# Redesigning a minibinder against a putative pterin-4-alpha-carbinolamine dehydratase

The target is a putative pterin-4-alpha-carbinolamine dehydratase from Actinomycetota.

Target sequence: MRRGWRTRGTRSDYLSDALAVLGGWTQDGVQLKRVLLCDDSQHADLTERIKVAADTLHVRPQINRTDGHTQILLGTPDGDPITDGDVTLAARIEDAYRTVVGPH

Starting binder: QASESYRESRQRQFAELFELLLKIRKIMHEKLRRNGNGETERRFRRLFRSLARMLRKYRSGGMPAKEVRKIFEEVLKALQ

Backbone model:
């Protein structure tokens, strides 16, 4: 859980509420995970779009191709809590996915 | 064809509204960081959750984009 208040004793950062609006993202510890159904060509297009957005936001996603899906992890296993940048990139990824693949 | 254009317009409006929601969150966070207290935090959290519910309701077709945008912009104005 990201701490939105500097004292670190604050329990609310609102990012989980914003993330819930997107749907499909799960939080496992300090990482956000999304699994997207797509073919190999769509995966390549999506990966490029995500990398461009990530560079702009100074976020370093992990993007993997697995079993007919693209798996995306934001944050690190040992890293700091999820940030505004992470959630912003998650939203950009949803938009990119709909552009590349369309609604499912 | 109209169905495809409609879906694209809805996706764009959703993306814009989501960015507004995050802007509201950022401003609330800065205000709490500077002069926050427990009461203000509870009020902001309640308000933010209400805004998030509105955006989800928009996405499910239960609320018009114009209404959601008006409310989000009024909240932004009140916070600034």

Every structure and change in binding described here is computed rather than measured.

## Trial 1: F48R

Is complex formation favoured or disfavoured by F48R? Strongly disfavoured, the prediction says. F48, on the binder's second helix, lies against target Y14, D17 and A18. With arginine replacing the flat, nonpolar ring, no reliable binding position emerges, so there are no new contacts to explain the drop.

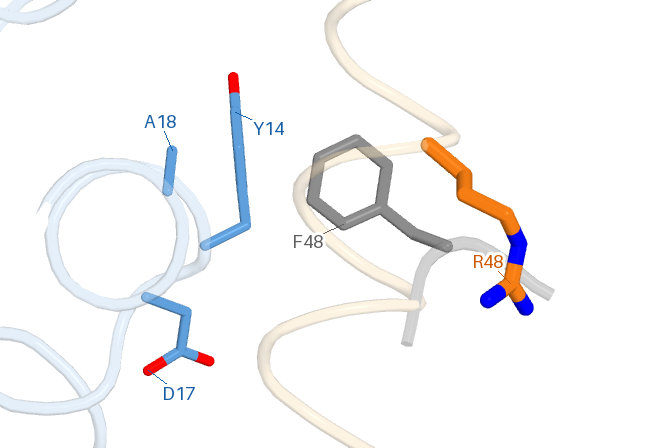
F48R beside target Y14, D17 and A18, with the old side chain gray, the new one orange and target residues blue. Each close-up shows one of several predicted models, with close polar atoms joined by dashes; the discussion ignores those that don't recur across predictions.

## Trial 2: E41K

True or false: E41K would outperform the parent sequence in binding. False, they are predicted to tie. On helix 2, the glutamate only grazes target R11, S12 and Y14, and lysine likewise brushes T10 and Y14. Charge probably matters little at such a loose contact.

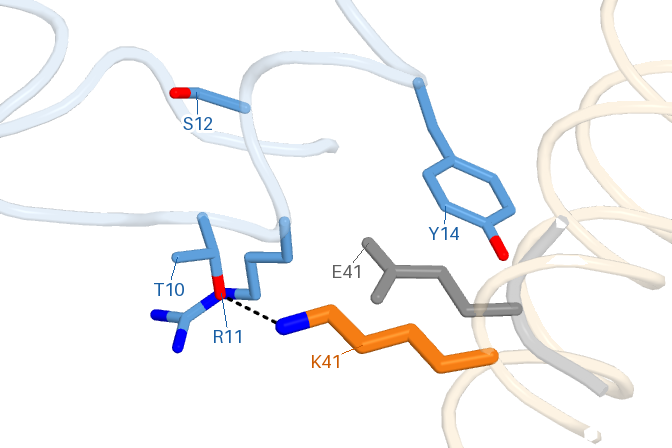
E41K near target T10, R11, S12 and Y14.

## Trial 3: L21Y/E41N

Does L21Y/E41N reduce predicted affinity? Yes, it does. On helix 1, L21 skims target V21, whereas the larger tyrosine rests on target A18. Position 41 stays peripheral. Binder R45 gains a salt bridge to target D13, but binder F14 loses target L22, and R25 loses its hydrogen bond to the target backbone. Neither substitution can be blamed alone.

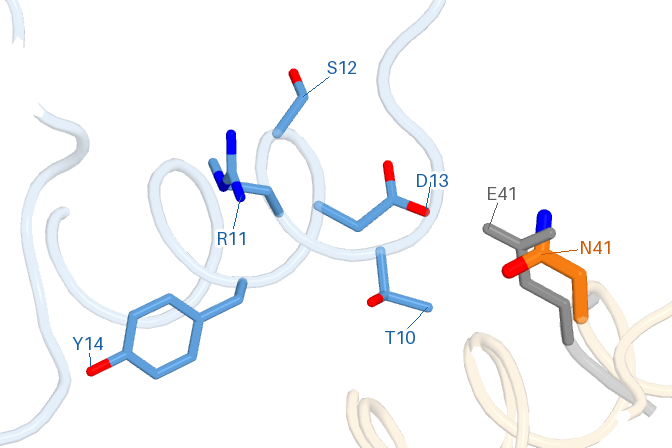
E41N alongside target residues T10 through Y14.

## Trial 4: F18M/K26R

Does F18M/K26R favour or disfavour the modelled complex? It favours it. On helix 1, flexible methionine covers the same hydrophobic target patch as phenylalanine: A18, V21, L22, V87 and A91. R26 forms a salt bridge with target D84, which lysine hardly reaches, and binder F14 and A15 settle against target A91. Either substitution could be responsible, and both enter the parent sequence.

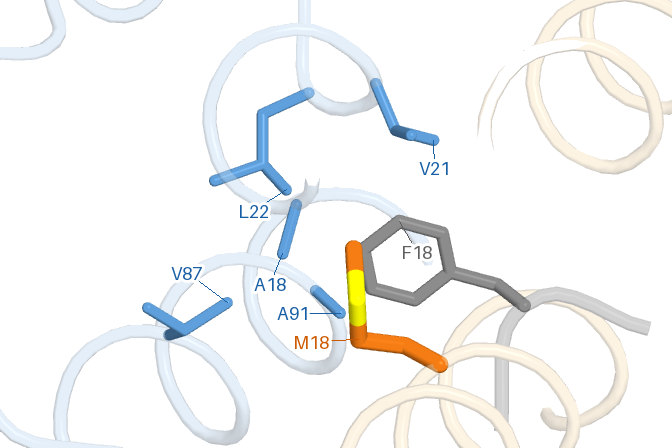
F18M among target A18, V21, L22, V87 and A91.

## Trial 5: R25Y/F44I

True or false: R25Y/F44I would bind better than the parent sequence. False, it is predicted to do far worse. On helix 1, tyrosine keeps R25's packing against target Y14 and L15 but meets D84 without a salt bridge. On helix 2, isoleucine gives up most of F44's contact with target Y14. The binder's new contacts with target A91 also disappear.

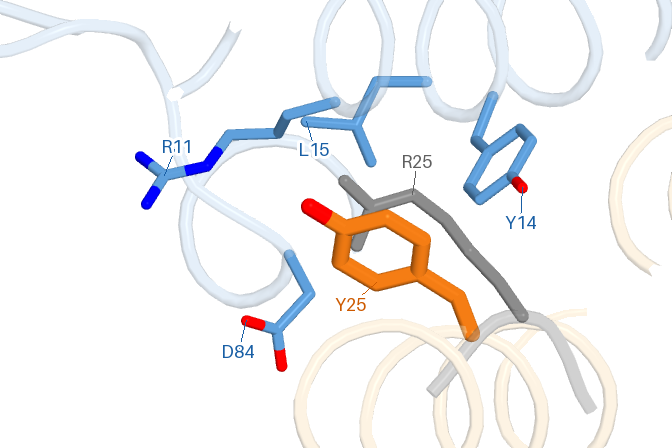
R25Y with target R11, Y14, L15 and D84.

## Trial 6: F14Y/R45E

Does F14Y/R45E lower the computed affinity? Yes, sharply, leaving no dependable bound arrangement. Binder F14, on helix 1, nestles against target V21, L22, A91 and E94, while R45, on helix 2, leans on target Y14. A hydroxyl in largely nonpolar surroundings could be costly, as could the charge reversal.

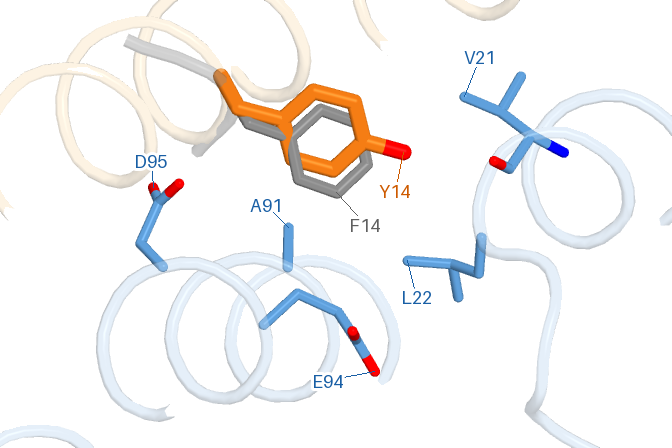
F14Y overlaid on the parent's pose, with target V21, L22, A91, E94 and D95.

## Trial 7: R25V

Is binding favoured or disfavoured by R25V? Disfavoured, by prediction. The short, branched valine retains target Y14 but loses L15 and the D84 salt bridge. The binder shifts, picking up target W5, T10 and T99 while its R45 leaves Y14. It is unclear whether the lost contacts or valine's own shape causes the decline.

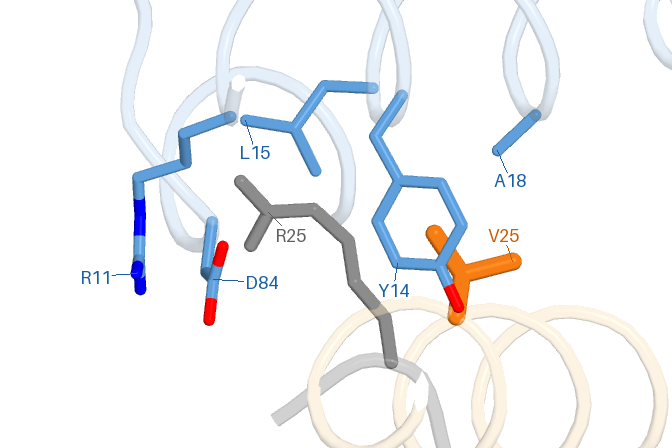
R25V amid target R11, Y14, L15, A18 and D84.

## Trial 8: F14N/R56E

True or false: F14N/R56E would beat the parent sequence. False, predicted binding is much poorer, with no trustworthy placement on the target. Binder R56, on helix 2, only skims target A20 and V21. Trading the well-packed F14 ring for a small polar amide therefore seems the likelier cause, though it is not tested alone.

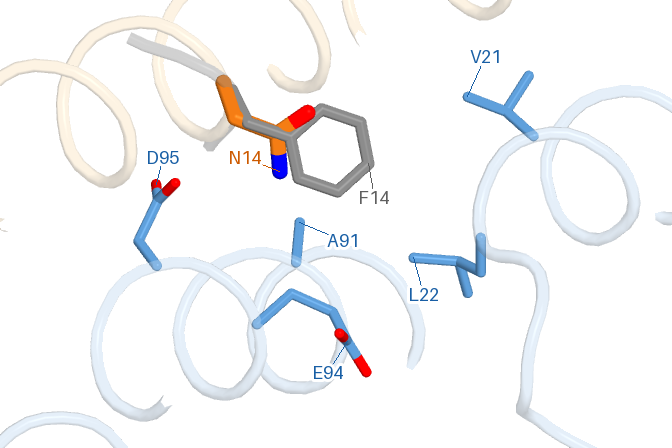
F14N overlaid on the parent's pose, with target V21, L22, A91, E94 and D95.

## Trial 9: E41L

Does E41L reduce the expected affinity? No, it leaves it about as is. In this parent sequence, E41 rests on target T10, whereas leucine just brushes T10 and W5. A hydrophobic side chain apparently finds little to grip here, and it is not kept.

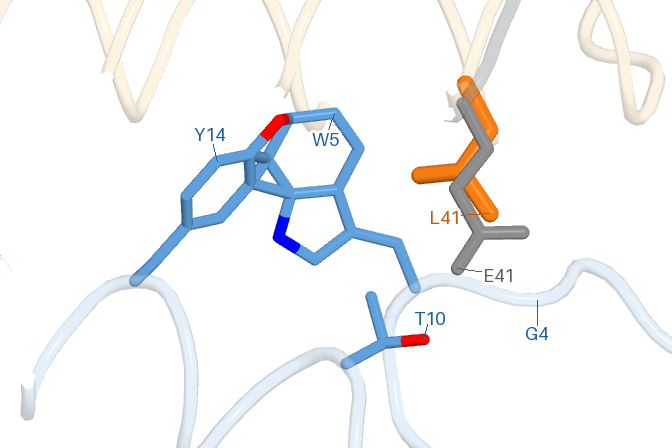
E41L near target G4, W5, T10 and Y14.

## Trial 10: Q11A

Is complex formation favoured or disfavoured by Q11A? Favoured, according to the prediction. The glutamine, in a binder loop, lies against target T99, while alanine makes only glancing contact with D95 and T99. These contacts do not explain the gain. Q11A joins the parent sequence.

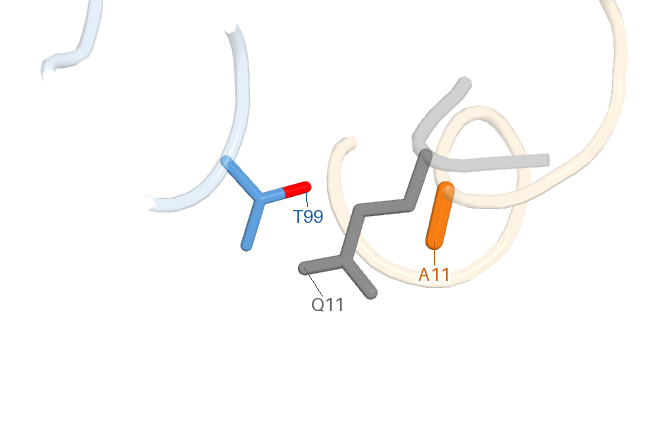
Q11A next to target T99.

## Trial 11: E41W/F44I

True or false: E41W/F44I would outperform the parent sequence. False, its modelled binding falls far short. Both original residues lightly touch target Y14. Bulky tryptophan instead settles on target T10, and isoleucine makes no lasting contact. F44I has now appeared in two large losses, which suggests the ring matters, but neither trial isolates it.

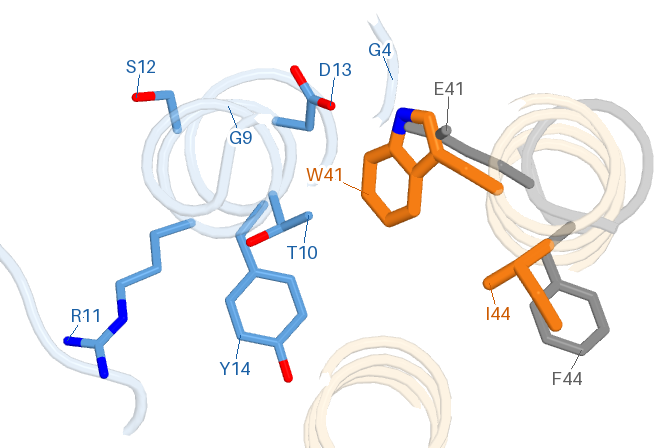
E41W/F44I with target G4 and G9 through Y14.

## Trial 12: S9P/R25G

Does S9P/R25G reduce predicted affinity? No, it raises it, and both substitutions carry forward. Loop position 9 has no stable target contact before or after. Glycine gives up R25's hold on target L15 and D84 and scarcely meets Y14. Meanwhile, binder R26 adds packing against D84, and F14 gains a backbone hydrogen bond to target D95.

Removing the side chain may let the helix settle in a way valine does not, or proline may usefully stiffen the loop.

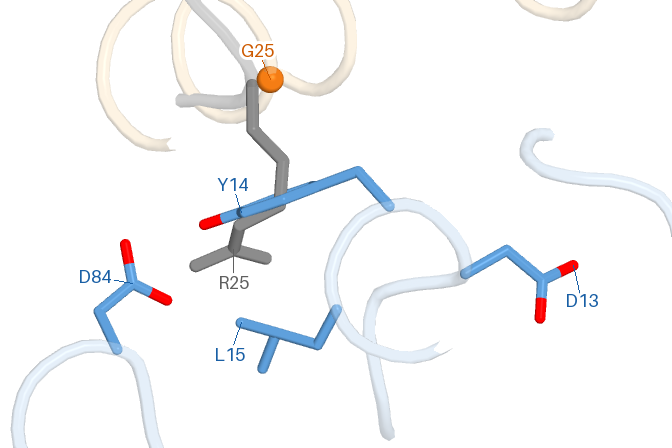
R25G beside target D13, Y14, L15 and D84.

## Trial 13: M18K/H29F

Does M18K/H29F favour or disfavour the computed complex? It heavily disfavours it, and no convincing bound structure remains. M18 sits in the target's hydrophobic patch, where burying a charged lysine would probably be expensive. Replacing H29, which lies against target Y14 from helix 1, may contribute too.

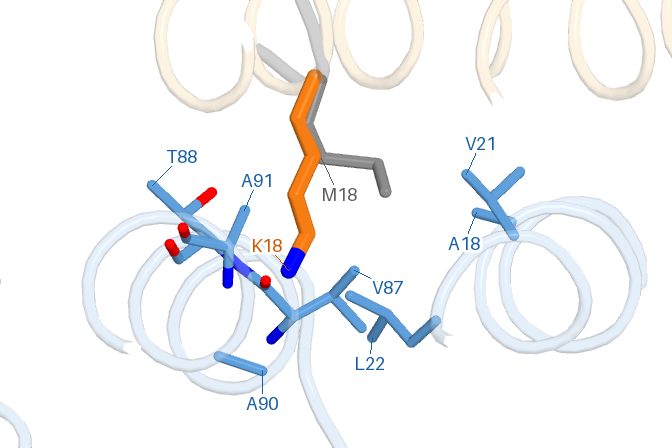
M18K overlaid on the parent's pose, with target residues including A18, V21, L22, V87 and A91.

## Trial 14: F48R/R56S

True or false: F48R/R56S would bind better than the parent sequence. False, the prediction is a tie, so neither is kept. F48 contacts target W5, Y14 and D17, while arginine lies along D13 and Y14 and forms a salt bridge with D17. Position 56 remains marginal. The contrast with trial 1 suggests that tolerance for R48 depends on the rest of the binder.

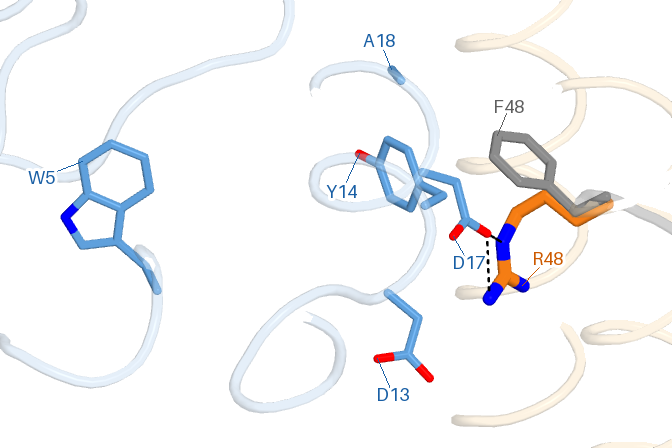
F48R with target W5, D13, Y14, D17 and A18.

## Trial 15: E39A/F48R

Does E39A/F48R weaken modelled binding? No, it stays about level. Position 39, on helix 2, makes no sustained target contact in either form. R48 again pairs with target D17, plausibly offsetting the lost packing against W5.

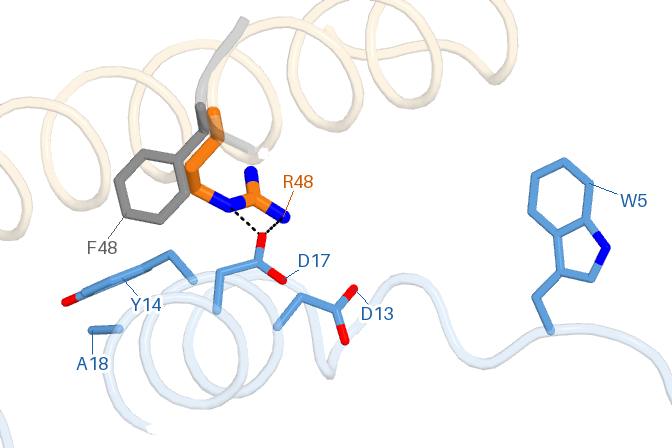
F48R near target W5, D13, Y14, D17 and A18.

## Trial 16: G25Y/R26H

Is complex formation favoured or disfavoured by G25Y/R26H? It is predicted to be strongly disfavoured. Tyrosine reaches target R11 and Y14, while binder H29 loses Y14. Histidine replaces R26's packing and salt bridge at target D84 with a hydrogen bond. Added bulk, the lost charge pair or both could be responsible.

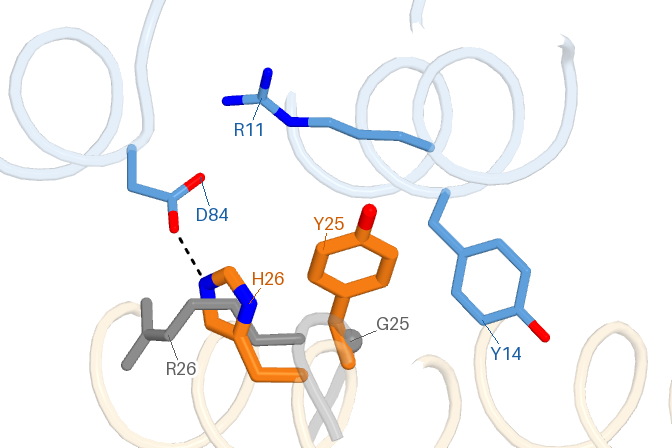
G25Y/R26H beside target R11, Y14 and D84.

## Trial 17: F48R/R59H

True or false: F48R/R59H would outperform the parent sequence. False, their computed binding is about equal. R48 once more forms a salt bridge with target D17. On helix 2, H59 gives up R59's links to target E94 and the V21 backbone, but hydrogen-bonds to target R98, previously a nearby like charge. These effects may cancel.

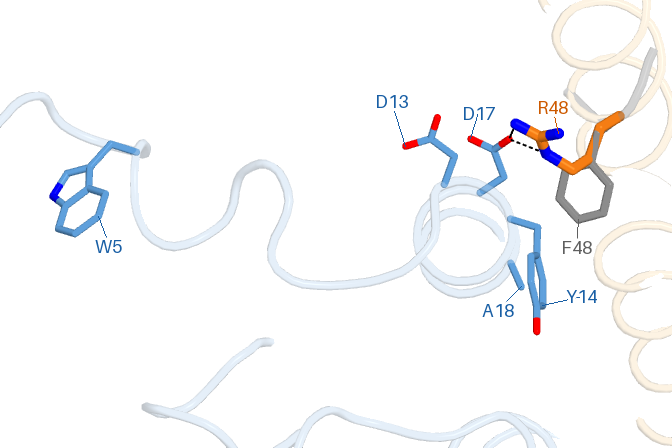
F48R among target W5, D13, Y14, D17 and A18.

## Trial 18: E39A

Does E39A alone reduce predicted affinity? No, it is essentially unchanged. Neither glutamate nor alanine consistently touches the target, so this charge appears dispensable. The parent sequence stands.

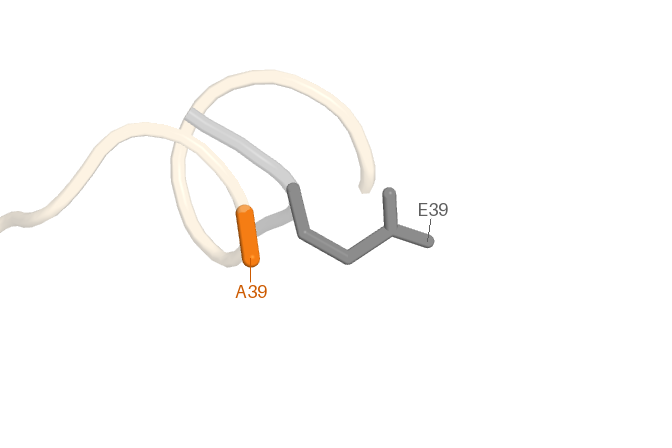
E39A, with no target residue close enough to draw.

## The resulting design

The best design comes from trial 12. It carries S9P/Q11A/F18M/R25G/K26R and is predicted to bind far better than the starting binder.

Final sequence: QASESYREPRARQFAELMELLLKIGRIMHEKLRRNGNGETERRFRRLFRSLARMLRKYRSGGMPAKEVRKIFEEVLKALQ

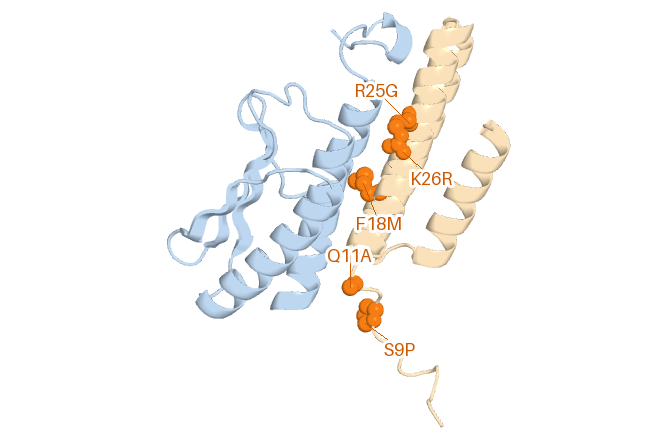
The final complex, with the target pale blue, the binder pale orange and side chains that differ from the start as orange spheres.

## What this target wants from a binder

The predictions favour nonpolar side chains at binder positions 14 and 18, here phenylalanine and methionine, covering the target patch around V21, L22 and A91. Complementary charges surround them: binder E19, R26, R49 and R59 pair with target R92, D84, D17 and E94, respectively.

The favoured design also has small residues at 11 and 25, the latter introduced together with P9. In that setting, position 48 accepts phenylalanine or arginine, although arginine fares badly in the starting binder. Single substitutions at 39 and 41 offer no predicted gain.

The predictions argue against valine at 25. On the less certain evidence of paired substitutions, they also discourage more polar residues at 14, lysine at 18, tyrosine at 25, histidine at 26 and isoleucine at 44.